The target is a DUF3124 domain-containing protein from Algoriphagus, and the sequence used may be just one domain of it. The binding site is mostly a surface of β-strands, with a short stretch of loop, and the binder is a helical minibinder of 65 residues.

Target sequence: MIGKMITSPQKAIIGVFLLFSLSACSKEGIQVELAEIKNNLVLFAVENHTDQDIYSIEFEITYYSTDKSLLKIDTVAYSKTTDVSGNIFPFVKVGEETTITYSMPQETSSASARVLEFKTE

Starting binder: DEEEEEEEIYAFLQRLIREIGRLIKKNGGSEAEHQNIANKIYYLLFEGKDEEAIKFAQEVIKKYQ

Here is the predicted structure of the unmutated complex.
Amino acid sequence: MIGKMITSPQKAIIGVFLLFSLSACSKEGIQVELAEIKNNLVLFAVENHTDQDIYSIEFEITYYSTDKSLLKIDTVAYSKTTDVSGNIFPFVKVGEETTITYSMPQETSSASARVLEFKTE
Amino acid sequence: DEEEEEEEIYAFLQRLIREIGRLIKKNGGSEAEHQNIANKIYYLLFEGKDEEAIKFAQEVIKKYQ
Repeated sequence: MIGKMITSPQKAIIGVFLLFSLSACSKEGIQVELAEIKNNLVLFAVENHTDQDIYSIEFEITYYSTDKSLLKIDTVAYSKTTDVSGNIFPFVKVGEETTITYSMPQETSSASARVLEFKTE
Repeated sequence: DEEEEEEEIYAFLQRLIREIGRLIKKNGGSEAEHQNIANKIYYLLFEGKDEEAIKFAQEVIKKYQ
């Protein structure tokens, strides 16, 4: 039965790897991953694994060239939105995902982002 | 030609985003408000929705003038 997953050492190794990866992904409660680069833009996926809505957040974005040389470091902040009626919408709700799209320097081959700060109010 | 046009649209939108930032700051708004708006414009551009990105940027400029 697949629940045992003991038919080969490679399957056991894969199982351990998956469990380890899941634990590492939730370290801060907010996960940020590069999703795509195109047209001088980077798209990051932002997942809120905390217990609360996120109303403001600050990222550090680091850009790398093909040879992995550091091209630039940007700091960028996002916040809640308020409509004309005064309704407040968080940057990302608890348990949900959103995206940020940002301008990258020429020659960018890859990028990463990390959370510097966030607020639940 | 197509590549050159795309670069012109990108440059034009970059100018609009800068103007939006100036207007937001003049009206007492925050850098985060500026980036929220820029995020939407960039996402529309990322999706290839150039006309919608320009229209939204121009509507924001009208709002803050």

Nothing here is measured in a lab: the structures and the effect of every mutation are computed predictions.

The binder's second helix lies across the strands, with Ala32, Gln35 and Asn36 along the target's Val76 to Thr81, Asn39 reaching the backbone of the target's Thr99 and Thr101, and Tyr42, Tyr43, Leu45 and Phe46 around the target's Leu41 and Leu43. The first helix contributes Tyr10 and Gln14. Each mutant is made from the best design so far, the parent sequence, and compared with it.

The mutant combining Gln14 to Glu, Ala32 to His and Phe46 to Ala is one to drop, predicted to bind far worse. It has no reliable docked position, so we can only reason from the parent. There Gln14 hydrogen-bonds to the target's Ser103, Ala32 sits against its Ala77 and Tyr78, and Phe46 covers its Glu36, Lys38, Leu41, Leu43 and Thr101. Removing that ring looks costly, but the three effects cannot be separated.

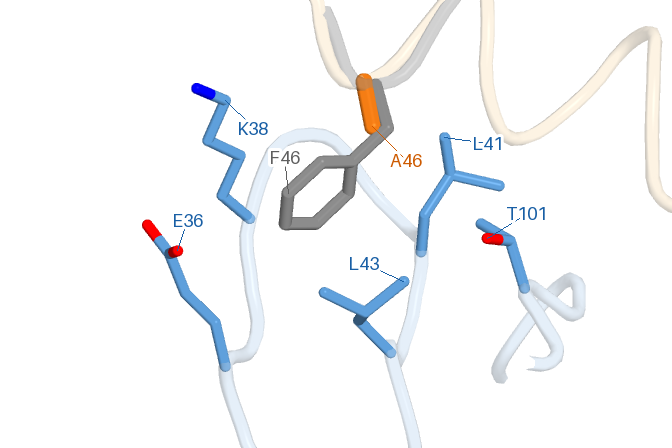
Phe46 to Ala, laid onto the parent's pose near target Glu36, Lys38, Leu41, Leu43 and Thr101, with the old side chain gray, the new one orange and target residues blue. In every panel, a dashed line is a polar contact in that particular model; the text counts only contacts that most of the models share.

Take Ala32 to Gly on its own. It is predicted to hurt binding. Where alanine rests on the target's Ala77 and Tyr78, glycine only grazes Ala77 and Ser79. The methyl group probably fills a small space, and glycine is also a poorer helix former.

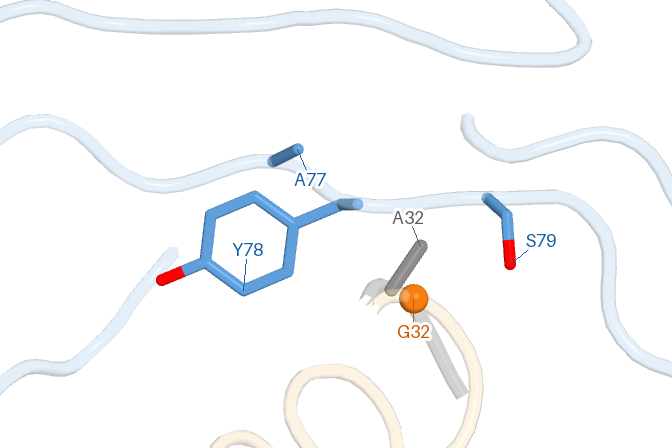
Ala32 to Gly beside target Ala77, Tyr78 and Ser79.

With Asn36 to Thr, predicted binding is improved. Asparagine hydrogen-bonds to the target's Ser79, both side chain and backbone, and to the Lys80 backbone, while leaning on Ser79 and Thr81. Threonine keeps only the bonds to Ser79, so the contacts alone do not explain the gain; perhaps the shorter side chain fits more comfortably against the strand. Thr36 enters the parent sequence.

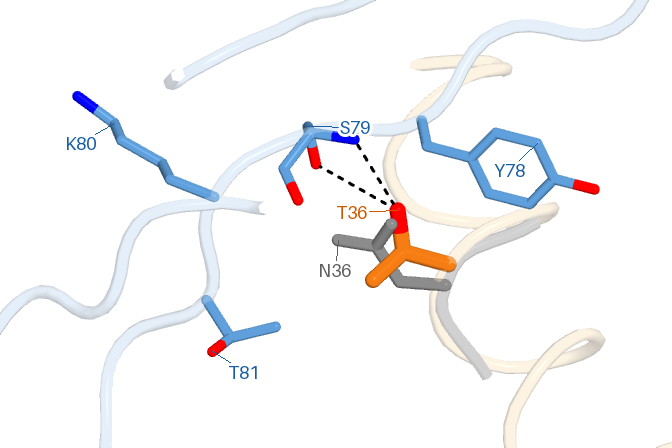
Asn36 to Thr beside target Tyr78, Ser79, Lys80 and Thr81.

Introducing Ala32 to Gly into this new parent greatly decreases the predicted affinity. Glycine again makes only glancing contact, with the target's Ala77, Tyr78 and Ser79, and the binder's Thr36 loses its bond to the Ser79 side chain. Alanine may help seat the next helical turn as well as its own.

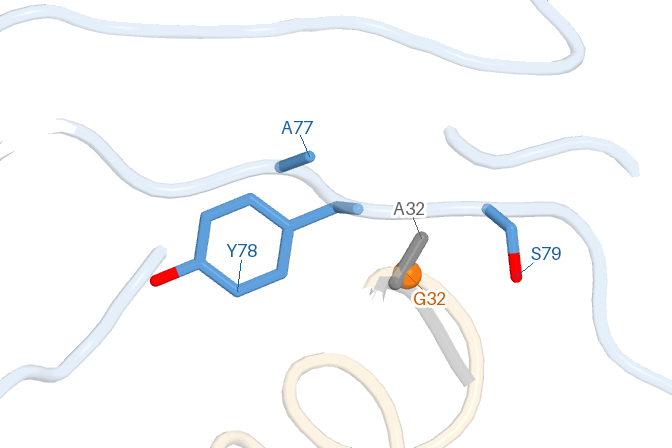
Ala32 to Gly beside target Ala77, Tyr78 and Ser79.

Against the parent, the mutant with Gln14 to Arg, Thr36 to Asp and Tyr43 to Arg is predicted to be much the weaker binder. No convincing complex forms. Charges replace the neutral partners of the target's Ser103, Ser79 and Leu43, and burying any of them could be expensive.

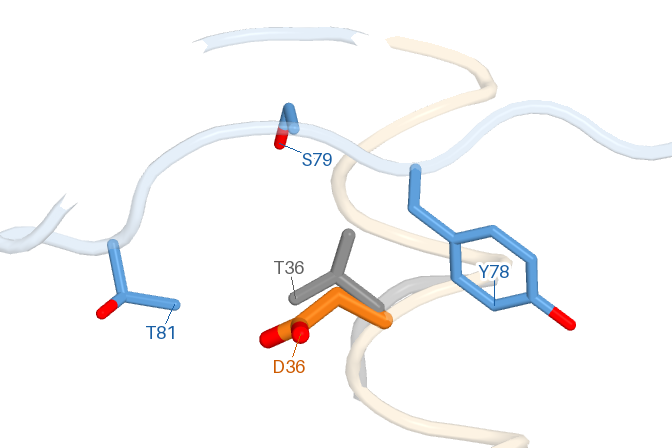
Thr36 to Asp, laid onto the parent's pose near target Tyr78, Ser79 and Thr81.

For Ala32 to Trp, the computed change in binding is a large decrease. The indole keeps alanine's contacts with the target's Ala77 and Tyr78 and adds Ser56, Ile57 and Ser79, while the binder's Tyr42 picks up the target's Tyr102. More contact is not necessarily a better fit. Since glycine also loses, I infer that the helix sits best here over a side chain about the size of a methyl group.

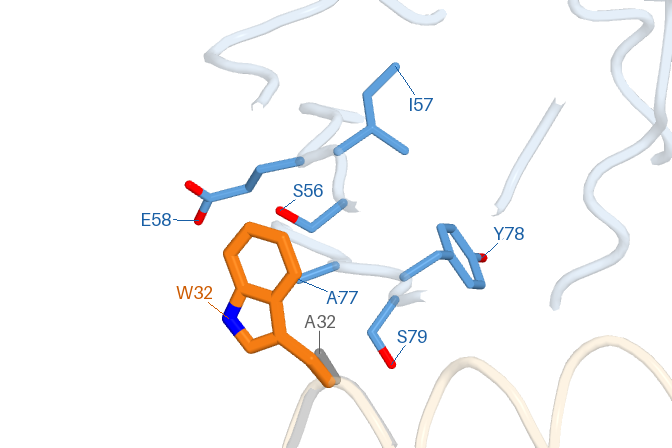
Ala32 to Trp among target Ser56, Ile57, Glu58, Ala77, Tyr78 and Ser79.

The Tyr10 to Val mutant is set aside, with far worse predicted binding. Tyrosine lies against the target's Asn40 and hydrogen-bonds to its Ser103, whereas valine makes no lasting contact. It is probably too short to reach from the first helix.

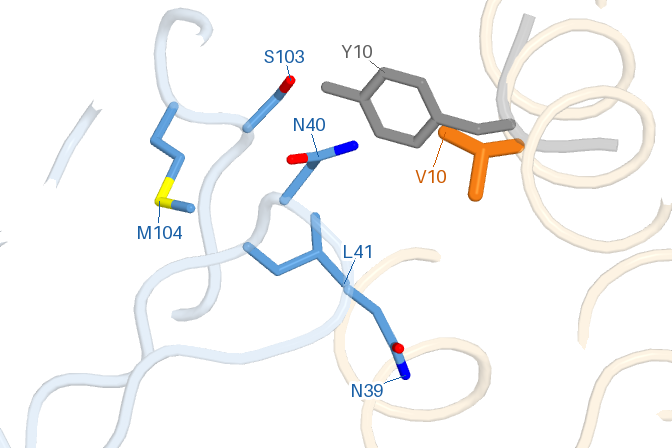
Tyr10 to Val near target Asn39, Asn40, Leu41, Ser103 and Met104.

Consider Tyr10 to Phe with Tyr42 to Arg and Tyr43 to Arg. Together they badly hurt predicted binding. Phe10 shifts to the target's Asn39 and Leu41, Arg42 keeps Leu41 and Thr101 but loses Ser103, and Arg43 leaves Leu43 for a hydrogen bond to Thr98. The binder's Asn39 gains a bond to the target's Thr101, but its Leu45 comes off Leu41, and its Phe46 loses the target's Glu36 and a backbone bond to Lys38. I suspect that two charges beside the leucines unsettle this end of the helix, though neither is tested alone.

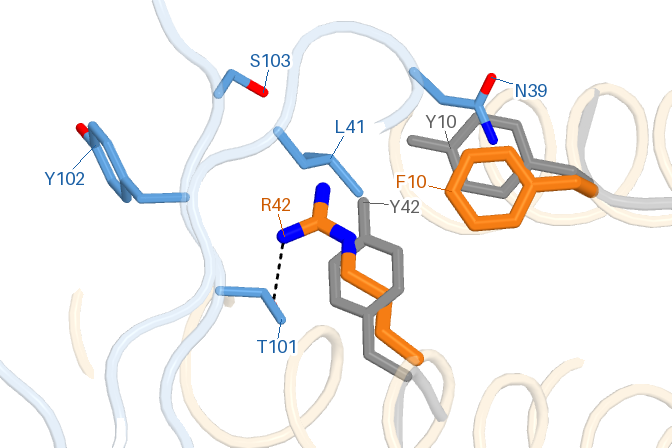
Tyr42 to Arg and Tyr10 to Phe, with the old binder laid onto the new pose, near target Asn39, Leu41, Thr101, Tyr102 and Ser103.

Under Glu6 to Gln, Tyr10 to Phe and Arg18 to Ala, predicted binding is improved. Phe10 gives up the hydroxyl bond to the target's Ser103, stays on Asn40 and now touches Leu41, a natural partner for a nonpolar ring. Position 6 loses a faint contact with the target's Asn39, and position 18 has no regular contact before or after. The ring is the most visible change, but the credit belongs to the set, and all three join the parent sequence.

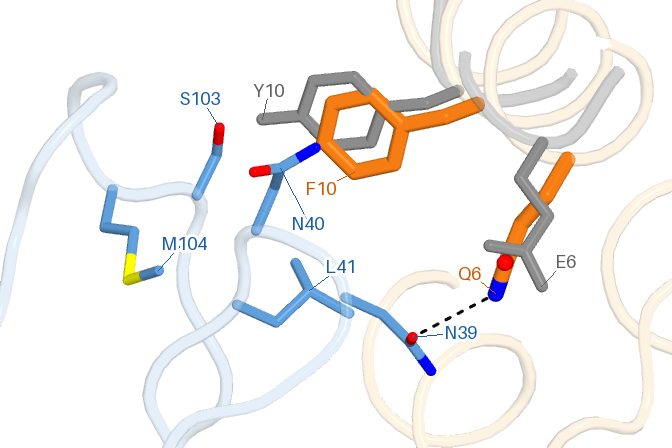
Tyr10 to Phe and Glu6 to Gln near target Asn39, Asn40, Leu41, Ser103 and Met104.

Introducing Lys40 to Arg leaves the predicted affinity about unchanged. Neither side chain holds on to the target, and the charge is the same. The parent keeps its lysine.

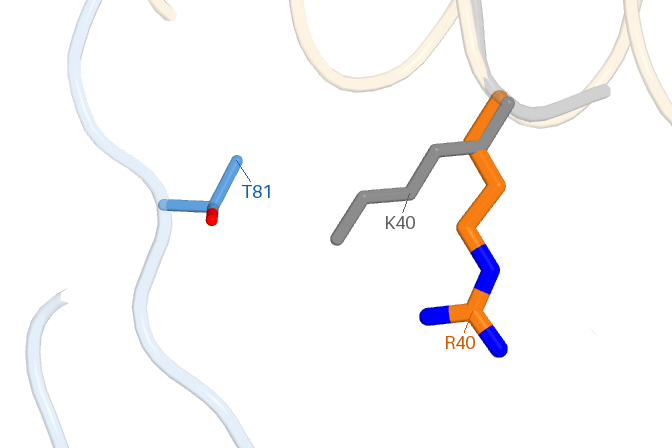
Lys40 to Arg near target Thr81.

Compared with the parent, the mutant with Glu7 to Gln, Glu19 to Gln and Gly48 to Glu is predicted to be about as good a binder. None of these positions has a lasting contact in the parent. Now Gln7 brushes the target's Asn40, Gln19 stays clear, and Glu48, in a loop, forms a salt bridge with the target's Lys38. An exposed ion pair often gains little over contact with water, which may apply here. None is kept.

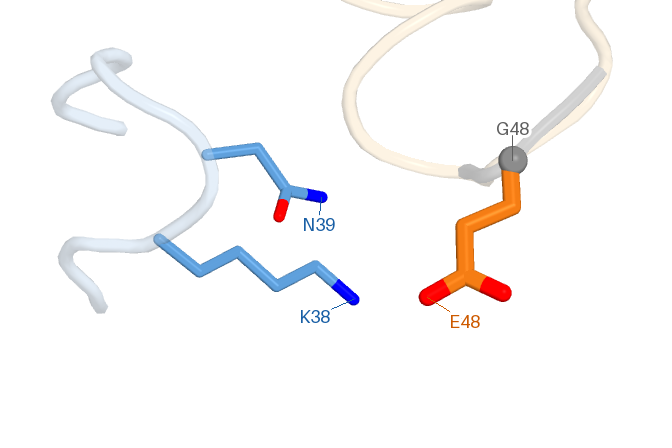
Gly48 to Glu near target Lys38 and Asn39.

For Phe10 to Leu, Leu45 to Val and Phe46 to Ile, the computed change is a steep fall in binding. Leu10 only skims the target's Asn39 and Leu41. Val45 still meets Leu41, and Ile46 keeps Leu41, Leu43 and Thr101 but loses Glu36 and Lys38. The binder's Tyr42 also leaves Ser103, and new contacts from its Gln6 to the target's Asn39 and its Asn39 to the target's Ile100 do not compensate. All three replacements are hydrophobic but smaller, which suggests that size and shape matter on this patch.

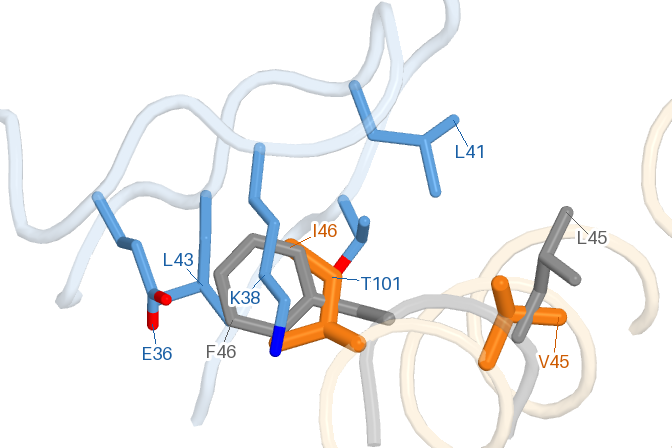
Phe46 to Ile and Leu45 to Val near target Glu36, Lys38, Leu41, Leu43 and Thr101.

The Tyr42 to Leu mutant brings no real gain or loss in predicted binding. Leucine retains the target's Leu41 and Thr101 and trades Ser103 for Tyr102. The binder's Asn39 gains the target's Ile100, while its Gln14 loses the bond to Ser103. Nonpolar bulk seems sufficient at position 42, although the parent keeps tyrosine.

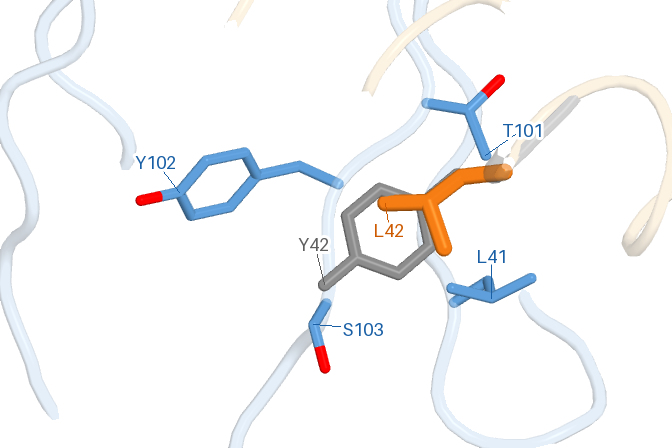
Tyr42 to Leu against target Leu41, Thr101, Tyr102 and Ser103.

Now take Ile24 to Val, Glu33 to Asp and Gln35 to His. They make little difference to predicted binding. Position 24 remains off the interface, and Asp33 turns a light touch on the target's Ser79 into a hydrogen bond. His35 preserves glutamine's packing on the target's Val76 and Tyr78 and adds a bond to the Ala77 backbone. The new bonds may simply replace ones to water, and the parent stands.

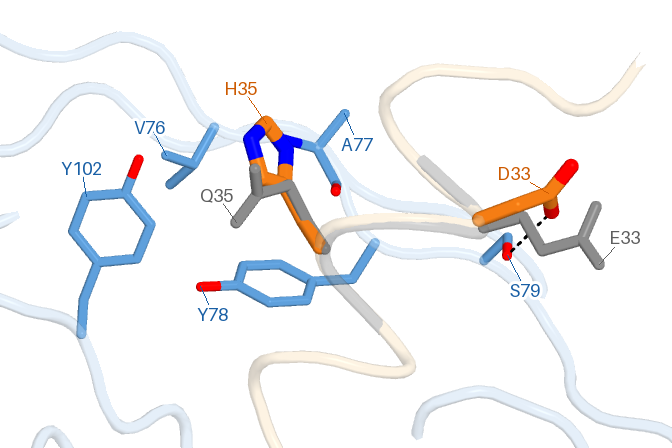
Gln35 to His and Glu33 to Asp near target Val76, Ala77, Tyr78, Ser79 and Tyr102.

With Ala32 to Pro, Tyr42 to Trp and Phe46 to Glu, predicted binding is severely impaired. The mutant cannot be placed on the target with confidence. Proline could distort the helix, tryptophan could crowd the target's Leu41 and Thr101, and glutamate puts a charge where a ring covered its leucines. Any of these might be responsible.

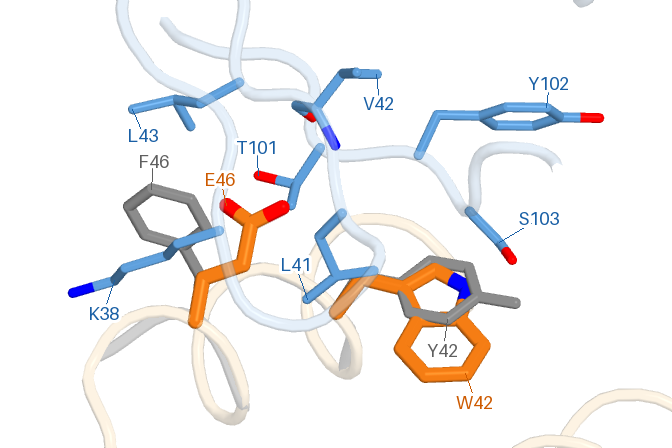
Phe46 to Glu and Tyr42 to Trp, laid onto the parent's pose near target Lys38, Leu41, Val42, Leu43, Thr101, Tyr102 and Ser103.

Introducing Thr36 to Tyr, Lys40 to Tyr and Leu45 to Phe sharply decreases the predicted affinity. Again there is no dependable complex to inspect. Rings replace the small partner of the target's Ser79, a lysine that made no lasting contact, and the leucine on the target's Leu41. Crowding is a plausible cause, but I cannot assign it to one position.

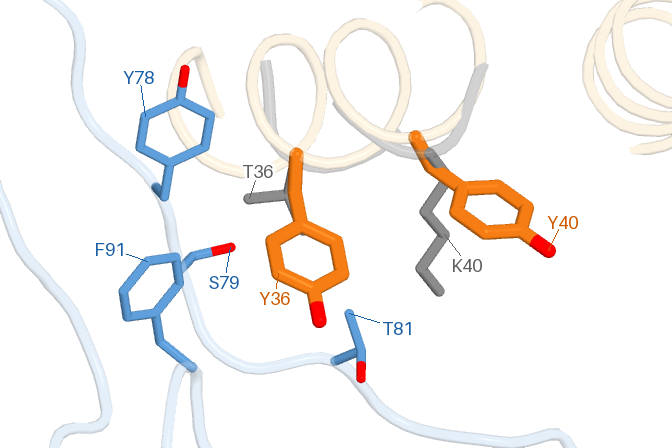
Thr36 to Tyr and Lys40 to Tyr, laid onto the parent's pose near target Tyr78, Ser79, Thr81 and Phe91.

Relative to the parent, the mutant with Gln35 to Leu, Lys40 to Arg and Phe46 to Met is predicted to be a far weaker binder. Its docking is uncertain too. Arg40 is neutral alone, so suspicion falls on the other two: leucine removes the polar group beside the target's Val76 and Tyr78, and methionine replaces the broad, rigid ring at 46 with a flexible chain.

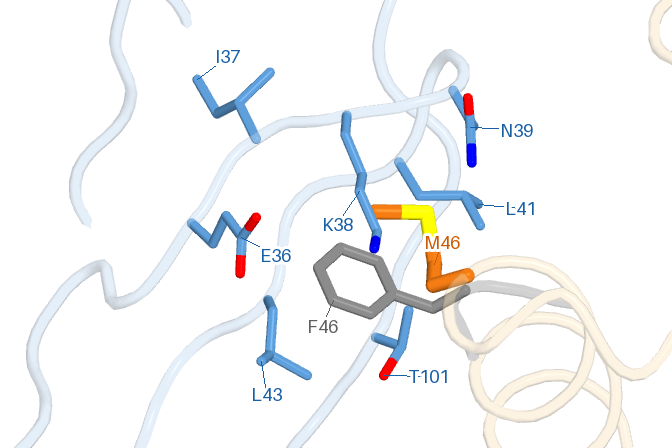
Phe46 to Met, laid onto the parent's pose near target Glu36, Ile37, Lys38, Asn39, Leu41, Leu43 and Thr101.

For Glu7 to Gln alone, the computed change in binding is essentially none. Glutamine makes a hydrogen bond to the target's Asn40 that glutamate lacks, but at the rim it is probably too exposed to add much. Glu7 stays.

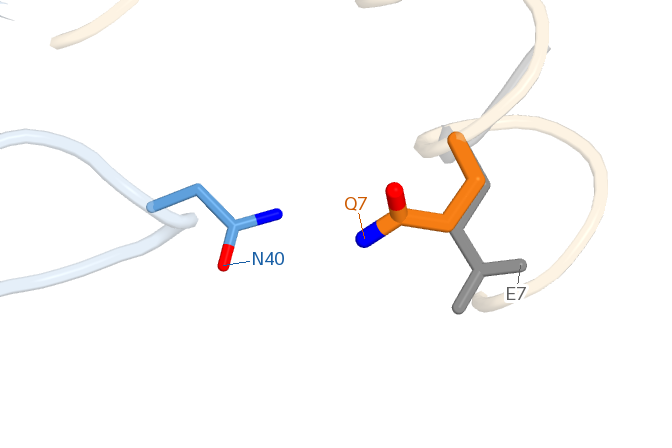
Glu7 to Gln beside target Asn40.

The Glu33 to Thr mutant is neither a gain nor a loss in predicted binding. Both side chains merely brush the target's Ser79, so this looks like a tolerant edge position. The parent is unchanged.

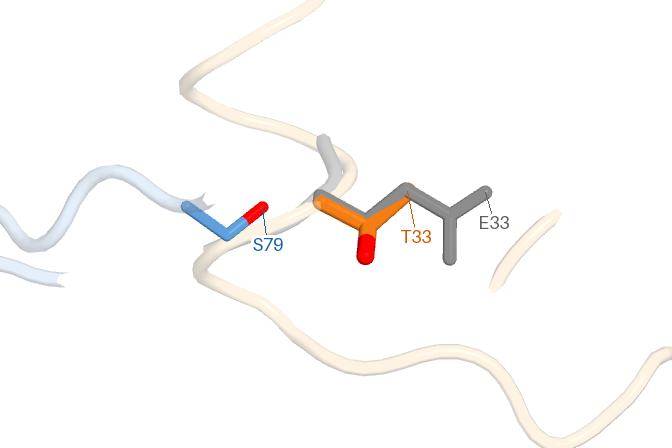
Glu33 to Thr beside target Ser79.

The best design overall therefore carries Glu6 to Gln, Tyr10 to Phe, Arg18 to Ala and Asn36 to Thr. It is predicted to bind far better than the starting binder, and its interface is modelled with confidence.

Final binder: DEEEEQEEIFAFLQRLIAEIGRLIKKNGGSEAEHQTIANKIYYLLFEGKDEEAIKFAQEVIKKYQ

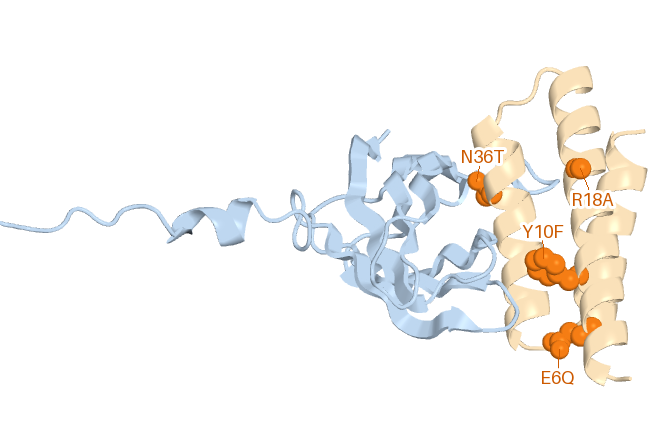
The whole final complex, with the target pale blue, the binder pale orange and the side chains that differ from the start as orange spheres.

The predictions favor a binder that fits closely along the target's Val76 to Ser79 and covers its Leu41 and Leu43 with hydrophobic side chains. Along the strand, that means alanine at binder position 32, a polar residue that can also pack at 35, such as glutamine or histidine, and threonine at 36 to hydrogen-bond with the target's Ser79. The binder's Asn39 bonds to the backbone of the target's Thr99 and Thr101 in both the starting and final designs, but is never varied.

Around the leucines, the predictions favor an aromatic ring at binder position 10, phenylalanine in the best design, and tyrosine or leucine at 42. Tyr43, Leu45 and Phe46 are best left in place, though they are only ever changed alongside other mutations. Avoid glycine or bulk at 32 and a short side chain at 10, and be wary of charges at 36, 42, 43 and 46. Extra hydrogen bonds and salt bridges at the rim, from positions 7, 33 or 48, bring no evident gain in predicted binding.